# A minibinder against a Sporomusaceae universal stress protein

A tryptophan on one of the target's helices offers its broad aromatic face beside a strand rich in valine. The target is a universal stress protein from Sporomusaceae, and the binder is a 65-residue miniprotein with four strands and a helix.

Target sequence: MPVKKILVAFDGSKHSRKALEWALNSYEAGTASIEVVTVVEPIANYSIPEAFPLEVTAFHQDQQAMREEKLKELRQEWAACGKEFTTHVLNGNVVETLLDYSMESKADLLVTGTRGAGGFKGLLLGSVAHELVTHAKMPVVVVK

Starting binder: MVKRYRRGNYTIVVEPVENDDGDTLVLVYAERPEDGDVVIEVTSNDLSDEAVELLLEIVLKAVRQ

Here is the predicted structure of the unmutated complex.
């Protein structure tokens, strides 16, 4: 069963960078397509002082623009090494959005980094990785 | 039932686990030879022999560098 579509959950962290690096080094261009996705959460999930309501809107818009610029830089960085992938910024709850998009895009693998405590066997999983491992409908690769 | 394989210096483990919903998953992971630390973990809800072979292949790619 060939792997043709790989979805990498990316948040700019050291762990998500390792996950992307693994995917790019394990699957050559032309054998599988790699798509890197970042999810921007609604502002209500951020701890922001209520004394700055106008800045909350500007903060959210800046977050999306910063994420898109970071992904563009990431594509350029890896293109210099002959590695290609597409990128997407999605909006919503991180876990629900990643799970929904993985099914909608028909991903064969979902790849993520590890964070925090938890996991089945010694990998420290953040809450996102734990939920993906628990609920995804395709194999989930967790890279340390 | 837990199965263990040796590939170079890595130990590859294949075992069933249950998720929070009570579904059975297959888990494949590699233990680093120096300290037994787990470096990659792959899970799937497809328990077929073909799915397990895919997970083994994924983990082997990770440990071969």
């Amino acid at each position: 069963m060939p792997v043709k579509k790989i979805l990498v959950a990316f948040d700019g962290s050291k762990h998500s960078r390792k996950a992307l690096e693994w995917a790019l080094n394990s699957y050559e261009a032309g054998t599988a397509s790699i798509e890197v996705v970042t999810v921007v959460e609604p502002i209500a999930n951020y701890s922001i002082p209520e004394a700055f309501p106008l800045e909350v809107t500007a903060f959210h818009q800046d977050q999306q623009a910063m994420r898109e610029e970071k992904l563009k830089e990431l594509r350029q960085e890896w293109a210099a090494c002959g590695k290609e992938f597409t990128t997407h910024v999605l909006n919503g709850n991180v876990v629900e959005t990643l799970l929904d998009y993985s099914m909608e895009s028909k991903a064969d693998l979902l790849v993520t980094g590890t964070r925090g405590a938890g996991g089945f066997k010694g990998l420290l999983l953040g809450s996102v990785a734990h939920e993906l491992v628990t609920h995804a409908k395709m194999p989930v690769v967790v890279v340390k | 039932m837990v199965k263990r394989y040796r590939r170079g210096n890595y130990t590859i483990v294949v075992e069933p686990v249950e998720n929070d919903d009570g579904d059975t998953l297959v888990l494949v992971y590699a233990e680093r030879p120096e300290d037994g630390d787990v470096v990659i973990e792959v899970t799937s809800n497809d328990l077929s022999d073909e799915a397990v072979e895919l997970l083994l292949e994924i983990v082997l790619k990770a440990v071969r560098q």

The structures here are computed, not measured, as is every verdict on whether a substitution strengthens binding, weakens it or leaves it alone.

At the start, the binder's fourth strand forms backbone hydrogen bonds with target Val140, Val142 and Lys144, while its helix lies against target Trp22 and nearby hydrophobic residues. Each variant is made from, and compared with, the best design so far, called the parent sequence.

## The paired strand and the helix

What happens if binder Val42, in the fourth strand, changes to Leu? The modelled interaction gets much weaker. Valine rests against target Val141, whereas the leucine variant cannot be placed reliably on the target. Valine branches at its beta carbon, next to the backbone, which suits a strand, and the longer leucine may fit this spot poorly. Val42 stays.

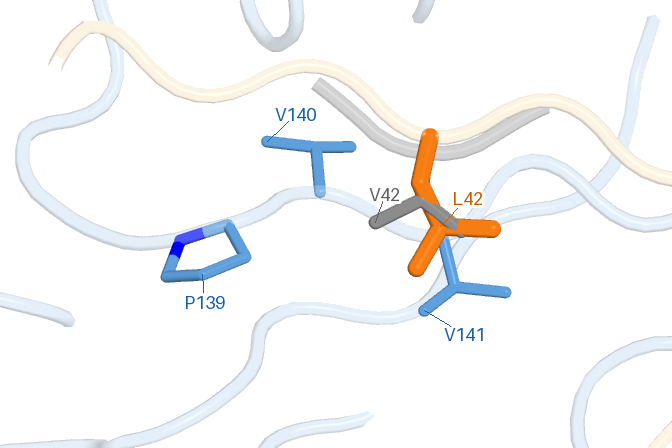
Binder Val42 to Leu beside target Pro139, Val140 and Val141, with the old side chain gray, the new one orange and the target's residues blue. Each close-up shows one of several predicted models, with close polar atoms joined by dashes; the discussion ignores those that don't recur across predictions.

How do two helix substitutions, Leu55 to Val and Ala62 to Met, affect the binder? They are expected to hurt. In the parent sequence, Leu55 meets target Pro139 and Ala62 meets target Trp22. The variant has no dependable bound structure, so we cannot tell whether shortening one side chain or lengthening the other is responsible. Neither is kept.

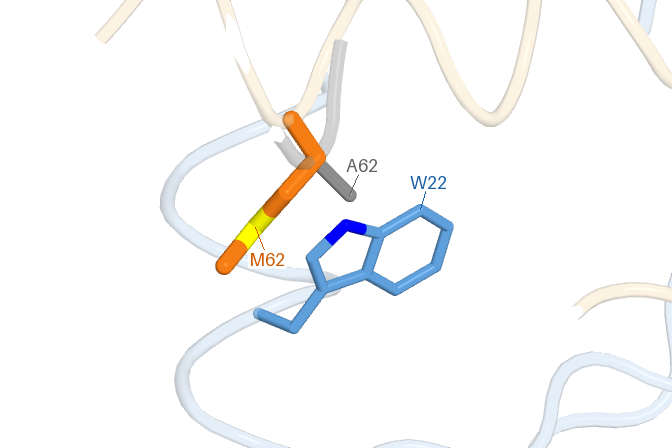
Binder Ala62 to Met beside target Trp22.

Does exchanging isomers, Ile58 to Leu in the binder's helix, matter? It does: the modelled interaction weakens. Isoleucine nestles among target Trp22, Leu109 and Val141, but with leucine the binder's placement becomes uncertain. Since both residues are hydrophobic and equal in size, the position of the branch probably matters. The parent sequence stands.

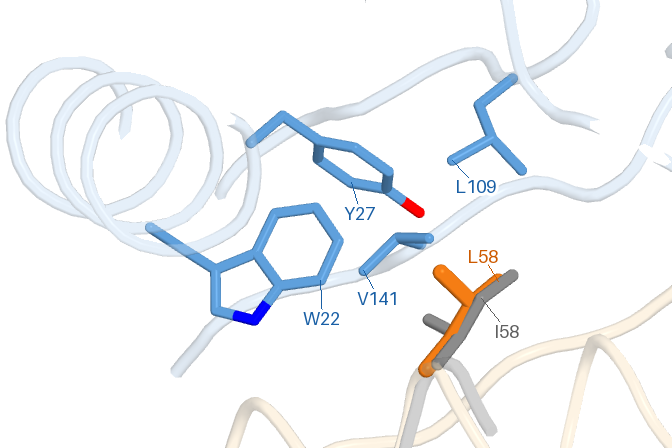
Binder Ile58 to Leu among target Trp22, Tyr27, Leu109 and Val141.

## The sheet and its surroundings

What about Leu25 to Met, in the binder's third strand? The modelled interaction gets stronger, and Met25 is carried forward. Leucine only grazes target Val133, while methionine settles against it, plausibly because its flexible, unbranched chain reaches farther. Binder Asn45 also gains a hydrogen bond to the backbone of target Ala136.

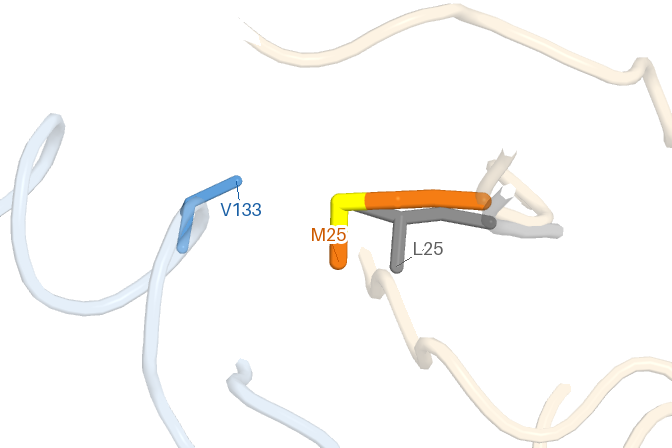
Binder Leu25 to Met beside target Val133.

What comes of Thr43 to Asn in the binder's fourth strand, together with Leu54 to Ala in its helix? The predicted interaction is weaker, and both are dropped. Asn43 preserves the contact with target Val133 and the backbone bond to Val140. Ala54 sits against target Met1, where leucine had brushed Met1, Val3 and Pro139. The fourth strand gains contacts with target Val142 and Val143, but binder Asn45 loses its hydrogen bond. Asparagine's lower preference for strands may contribute, though neither substitution is tested alone.

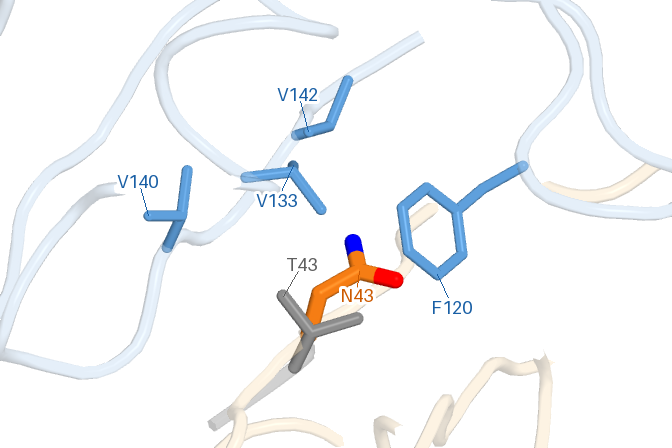
Binder Thr43 to Asn near target Phe120, Val133, Val140 and Val142.

And if two of the binder's loop residues change, Asp21 to Met and Gln65 to Ser? This is expected to hurt. Met21 leans on target His135, which aspartate hardly reached, but Ser65 gives up glutamine's contact with target Ser26, and the hydrogen bond from binder Asn45 disappears. The losses may outweigh the gain, and the variant is set aside.

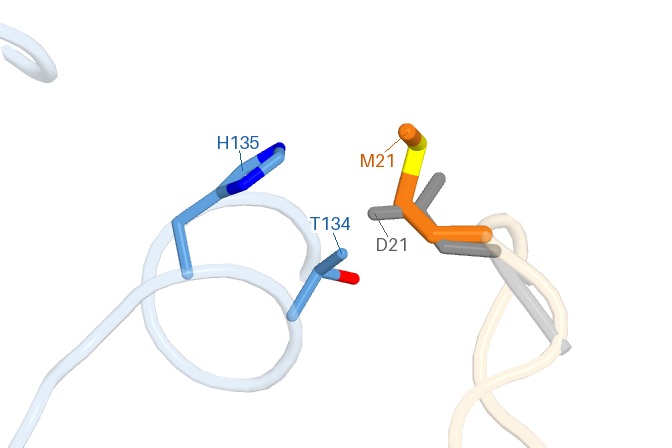
Binder Asp21 to Met beside target Thr134 and His135.

What does a charge reversal, Lys3 to Glu in the binder's first strand, do? Predicted binding is about the same. Neither side chain holds a lasting contact with the target, which probably explains the indifference. Lys3 remains.

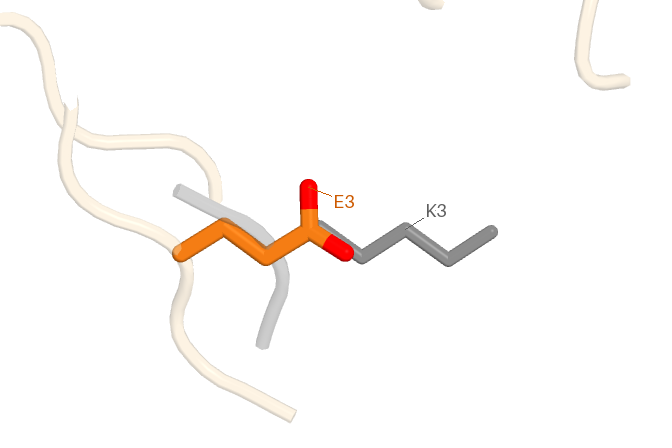
Binder Lys3 to Glu, with no target residue near enough to draw.

## Around the tryptophan and across the sheet

How does the binder fare with Asn19 to Arg in the second strand, Asp21 to Tyr in a loop, Glu41 to Arg in the fourth strand and Ile58 to Val in the helix? The modelled interaction is far weaker, and none is retained. In the parent sequence, the first two positions lie by target Thr134, Glu41 pairs with the backbone of target Val142, and Ile58 touches target Trp22 and Leu109. No trustworthy complex emerges for the variant, leaving the cause unresolved.

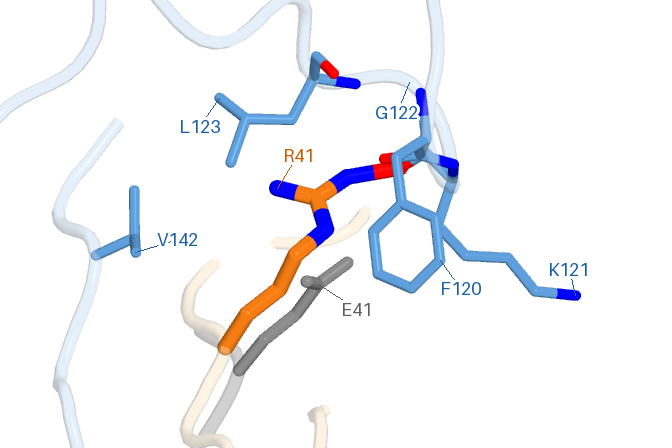
Binder Glu41 to Arg near target Phe120, Lys121, Gly122, Leu123 and Val142.

What would you expect from binder Asp21 to Lys, Val42 to Met, Ile58 to Tyr and Gln65 to Asn? Predicted binding falls sharply, so the parent sequence is unchanged. The binder's position is too uncertain to say what becomes of its contacts with target Val141, Trp22, Leu109 and Ser26. Larger residues at binder positions 42 and 58 could crowd the interface, consistent with the earlier single substitutions, but the loop changes may contribute too.

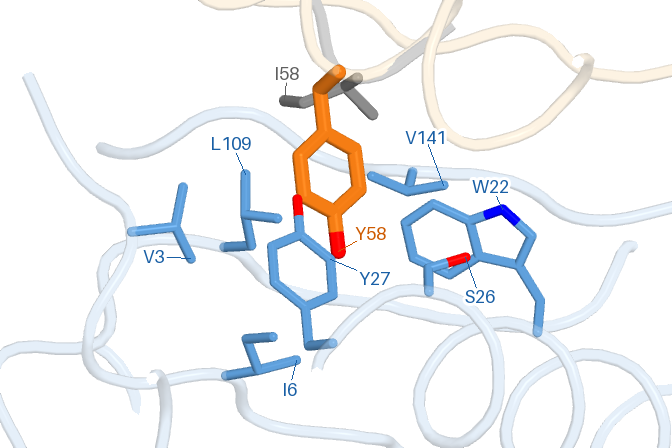
Binder Ile58 to Tyr, laid onto the parent sequence's pose, among target Val3, Ile6, Trp22, Ser26, Tyr27, Leu109 and Val141.

What if the only substitution is Ala62 to Tyr, near the end of the binder's helix? The modelled interaction becomes much stronger, and Tyr62 joins the parent sequence. Both residues touch target Trp22, but an aromatic ring can cover more of a tryptophan than a methyl group can, a likely source of the gain. Elsewhere, binder Leu27, Ile40 and Ile58 pick up target Lys121, Val143 and Val141, respectively, while binder Met25 loses its contact and Asn45 its hydrogen bond.

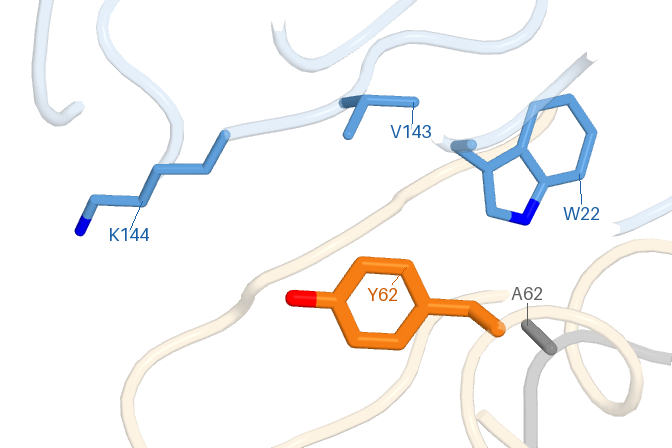
Binder Ala62 to Tyr with target Trp22, Val143 and Lys144.

Does Asp46 to Ile, in the loop leading to the binder's helix, make a difference? It is expected to hurt badly, and Asp46 stays. Neither residue steadily touches the target, so the contacts do not explain this. Perhaps aspartate supports a loop shape that the branched, hydrophobic isoleucine disfavors.

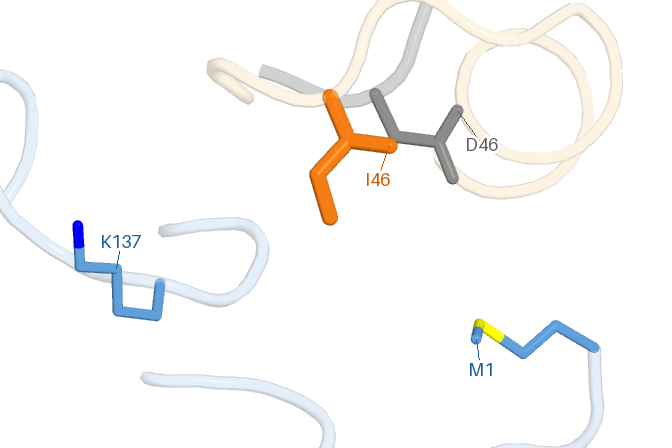
Binder Asp46 to Ile near target Met1 and Lys137.

What follows from Tyr29 to Arg in the binder's third strand, paired with Ile58 to Val in its helix? The pair is expected to help, and both are adopted. Valine keeps isoleucine's contacts with target Trp22, Leu109 and Val141, and binder Val42 now also reaches target Val140. Meanwhile, target Lys121 loses its contacts with binder positions 29 and 38 and its salt bridge to Glu15. Those interactions appear dispensable, although neither substitution can claim the gain alone.

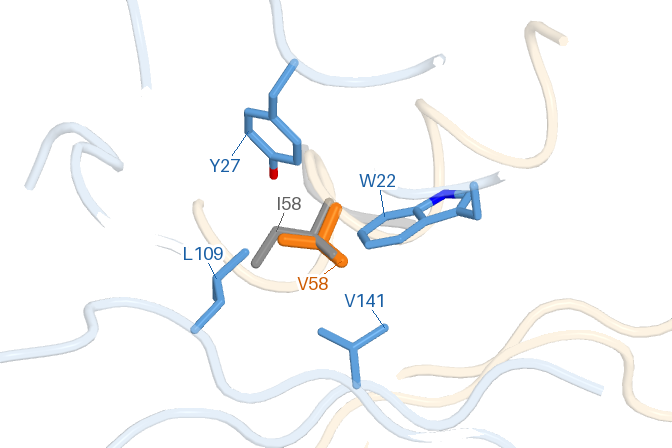
Binder Ile58 to Val among target Trp22, Tyr27, Leu109 and Val141.

How about Val17 to Trp in the binder's second strand, with Tyr62 to Phe in its helix? The modelled interaction gets weaker, and the pair is discarded. Trp17 reaches target Phe120, Lys121 and Val133, where valine had no stable partner, and Phe62 still meets target Trp22. Further contacts appear with target Gly118 and Gly119, so the contacts alone do not account for the decline. Accommodating the bulky tryptophan or losing tyrosine's hydroxyl might carry a cost.

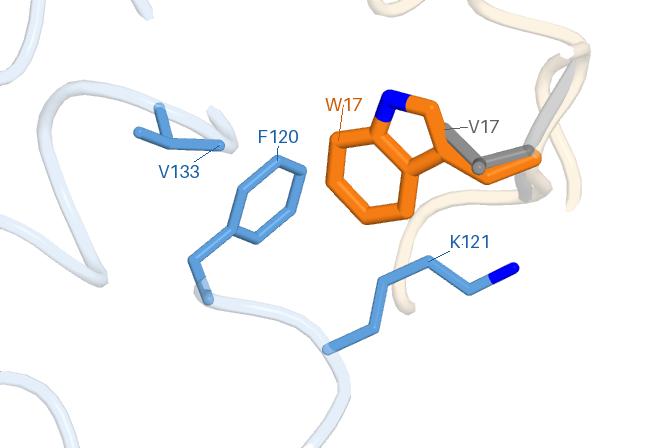
Binder Val17 to Trp beside target Phe120, Lys121 and Val133.

## The middle of the paired strand and the helix face

Where do Glu41 to Gln in the fourth strand and Ala51 to Met, Glu57 to Asp and Lys61 to Arg in the helix take the binder? To a stronger modelled interaction, and all four are carried forward. Gln41 keeps the backbone bond to target Val142 and adds packing against Val142 and Leu123, hydrophobic neighbors that may prefer a neutral amide to a charge. Met51 reaches target Met1 and Pro139, which alanine did not.

Asp57, like the glutamate before it, has no steady target partner, and Arg61 preserves lysine's contacts with target Ser26 and Tyr27, including a hydrogen bond to the Ser26 backbone. Binder Met25 regains target Val133, and binder Leu54 settles against target Met1 and Val3. The added packing plausibly helps, but the credit belongs to the group.

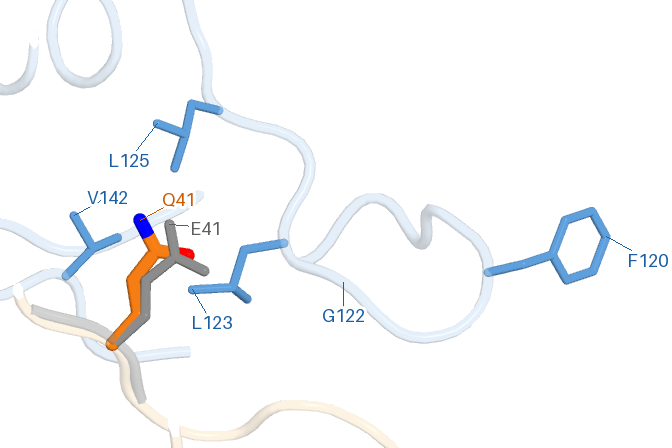
Binder Glu41 to Gln near target Phe120, Gly122, Leu123, Leu125 and Val142.

What results from Val2 to Ala near the binder's amino terminus, Val26 to Leu and Leu27 to Ser in its third strand, and Gln41 to Glu in its fourth? The modelled interaction is essentially unchanged, and the parent sequence is kept. The first three positions make no persistent target contact before or after. Glu41 loses the packing against target Leu123 and Val142 but holds the backbone bond, which cautions against crediting glutamine alone for the previous gain.

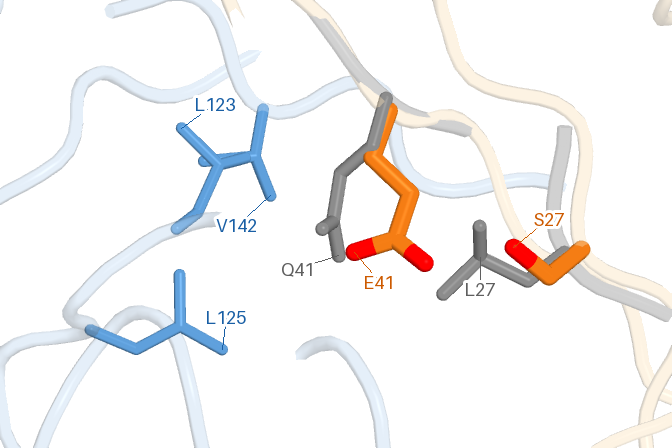
Binder Gln41 to Glu and Leu27 to Ser with target Leu123, Leu125 and Val142.

What if neighbors in the binder's fourth strand change together, Gln41 to Asp and Val42 to Leu? The predicted interaction weakens greatly, and neither is adopted. Asp41 keeps the backbone bond and forms a salt bridge with target Lys144, but binder Asp37 loses its own bridge to that lysine. Binder Val38 trades target Gly122 and Leu123 for Lys144, and Leu42 touches target Val141 but no longer Val140. Leucine is the natural suspect, given its earlier result alone, though aspartate also tends to suit strands poorly.

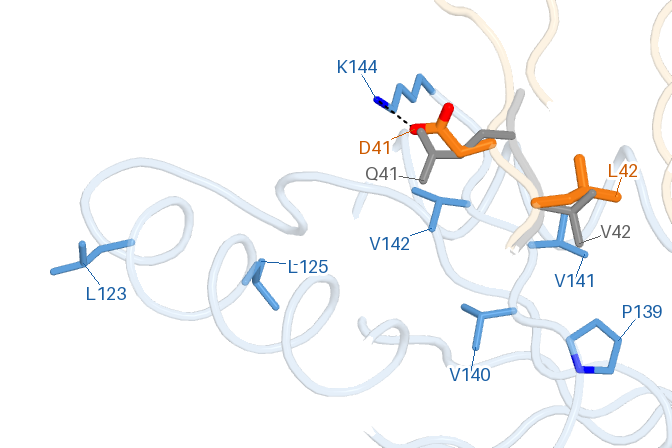
Binder Gln41 to Asp and Val42 to Leu with target Leu123, Leu125, Pro139, Val140, Val141, Val142 and Lys144.

How does Val58 to Thr, in the binder's helix, turn out? Predicted binding holds about level, and Val58 stays. Threonine keeps the contact with target Trp22 while losing Leu109 and Val141. It shares valine's beta-branched shape, with a hydroxyl replacing a methyl, suggesting that shape counts for more here than a fully hydrophobic surface.

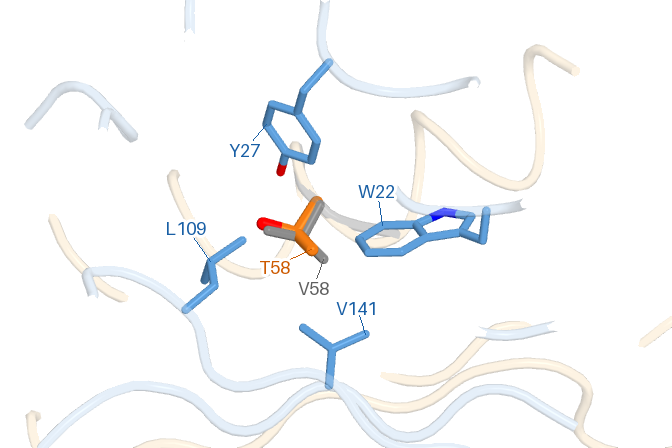
Binder Val58 to Thr among target Trp22, Tyr27, Leu109 and Val141.

## The whole interface

The best design overall carries Leu25 to Met, Tyr29 to Arg, Glu41 to Gln, Ala51 to Met, Glu57 to Asp, Ile58 to Val, Lys61 to Arg and Ala62 to Tyr. Its modelled interaction is much stronger than the starting binder's, and its interface is predicted with confidence.

Final binder: MVKRYRRGNYTIVVEPVENDDGDTMVLVRAERPEDGDVVIQVTSNDLSDEMVELLLDVVLRYVRQ

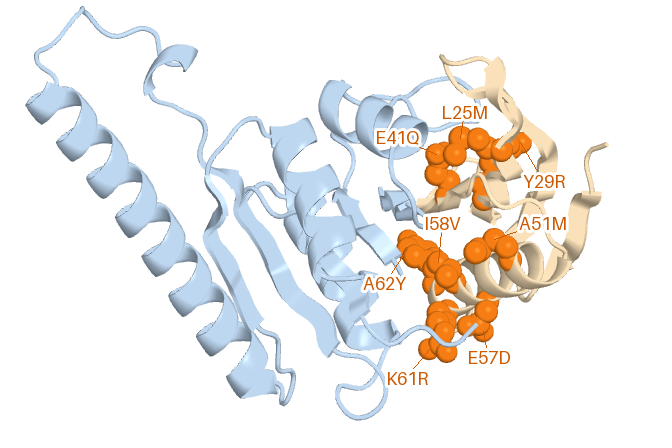
The final complex, with the target pale blue, the binder pale orange and the side chains that differ from the start as orange spheres.

What, then, does this target want? The predictions favor a strand whose positions 39, 41 and 43 pair with the backbone of target Lys144, Val142 and Val140. Along it, they favor hydrophobic Ile40, compact Val42 and beta-branched Thr43, with either Gln or Glu at 41. Against target Trp22, they favor tyrosine at binder position 62, the clearest single gain, and a beta-branched residue at 58. Methionine at binder position 25 is favored beside target Val133, and another at 51, near target Met1 and Pro139, has support only as part of a group.

The predictions argue against leucine at binder positions 42 and 58, and against isoleucine in place of Asp46, even though that loop residue has no steady target contact. They also give no reason to chase contacts for their own sake: variants that add a bulky aromatic or a new salt bridge can still be expected to bind more weakly.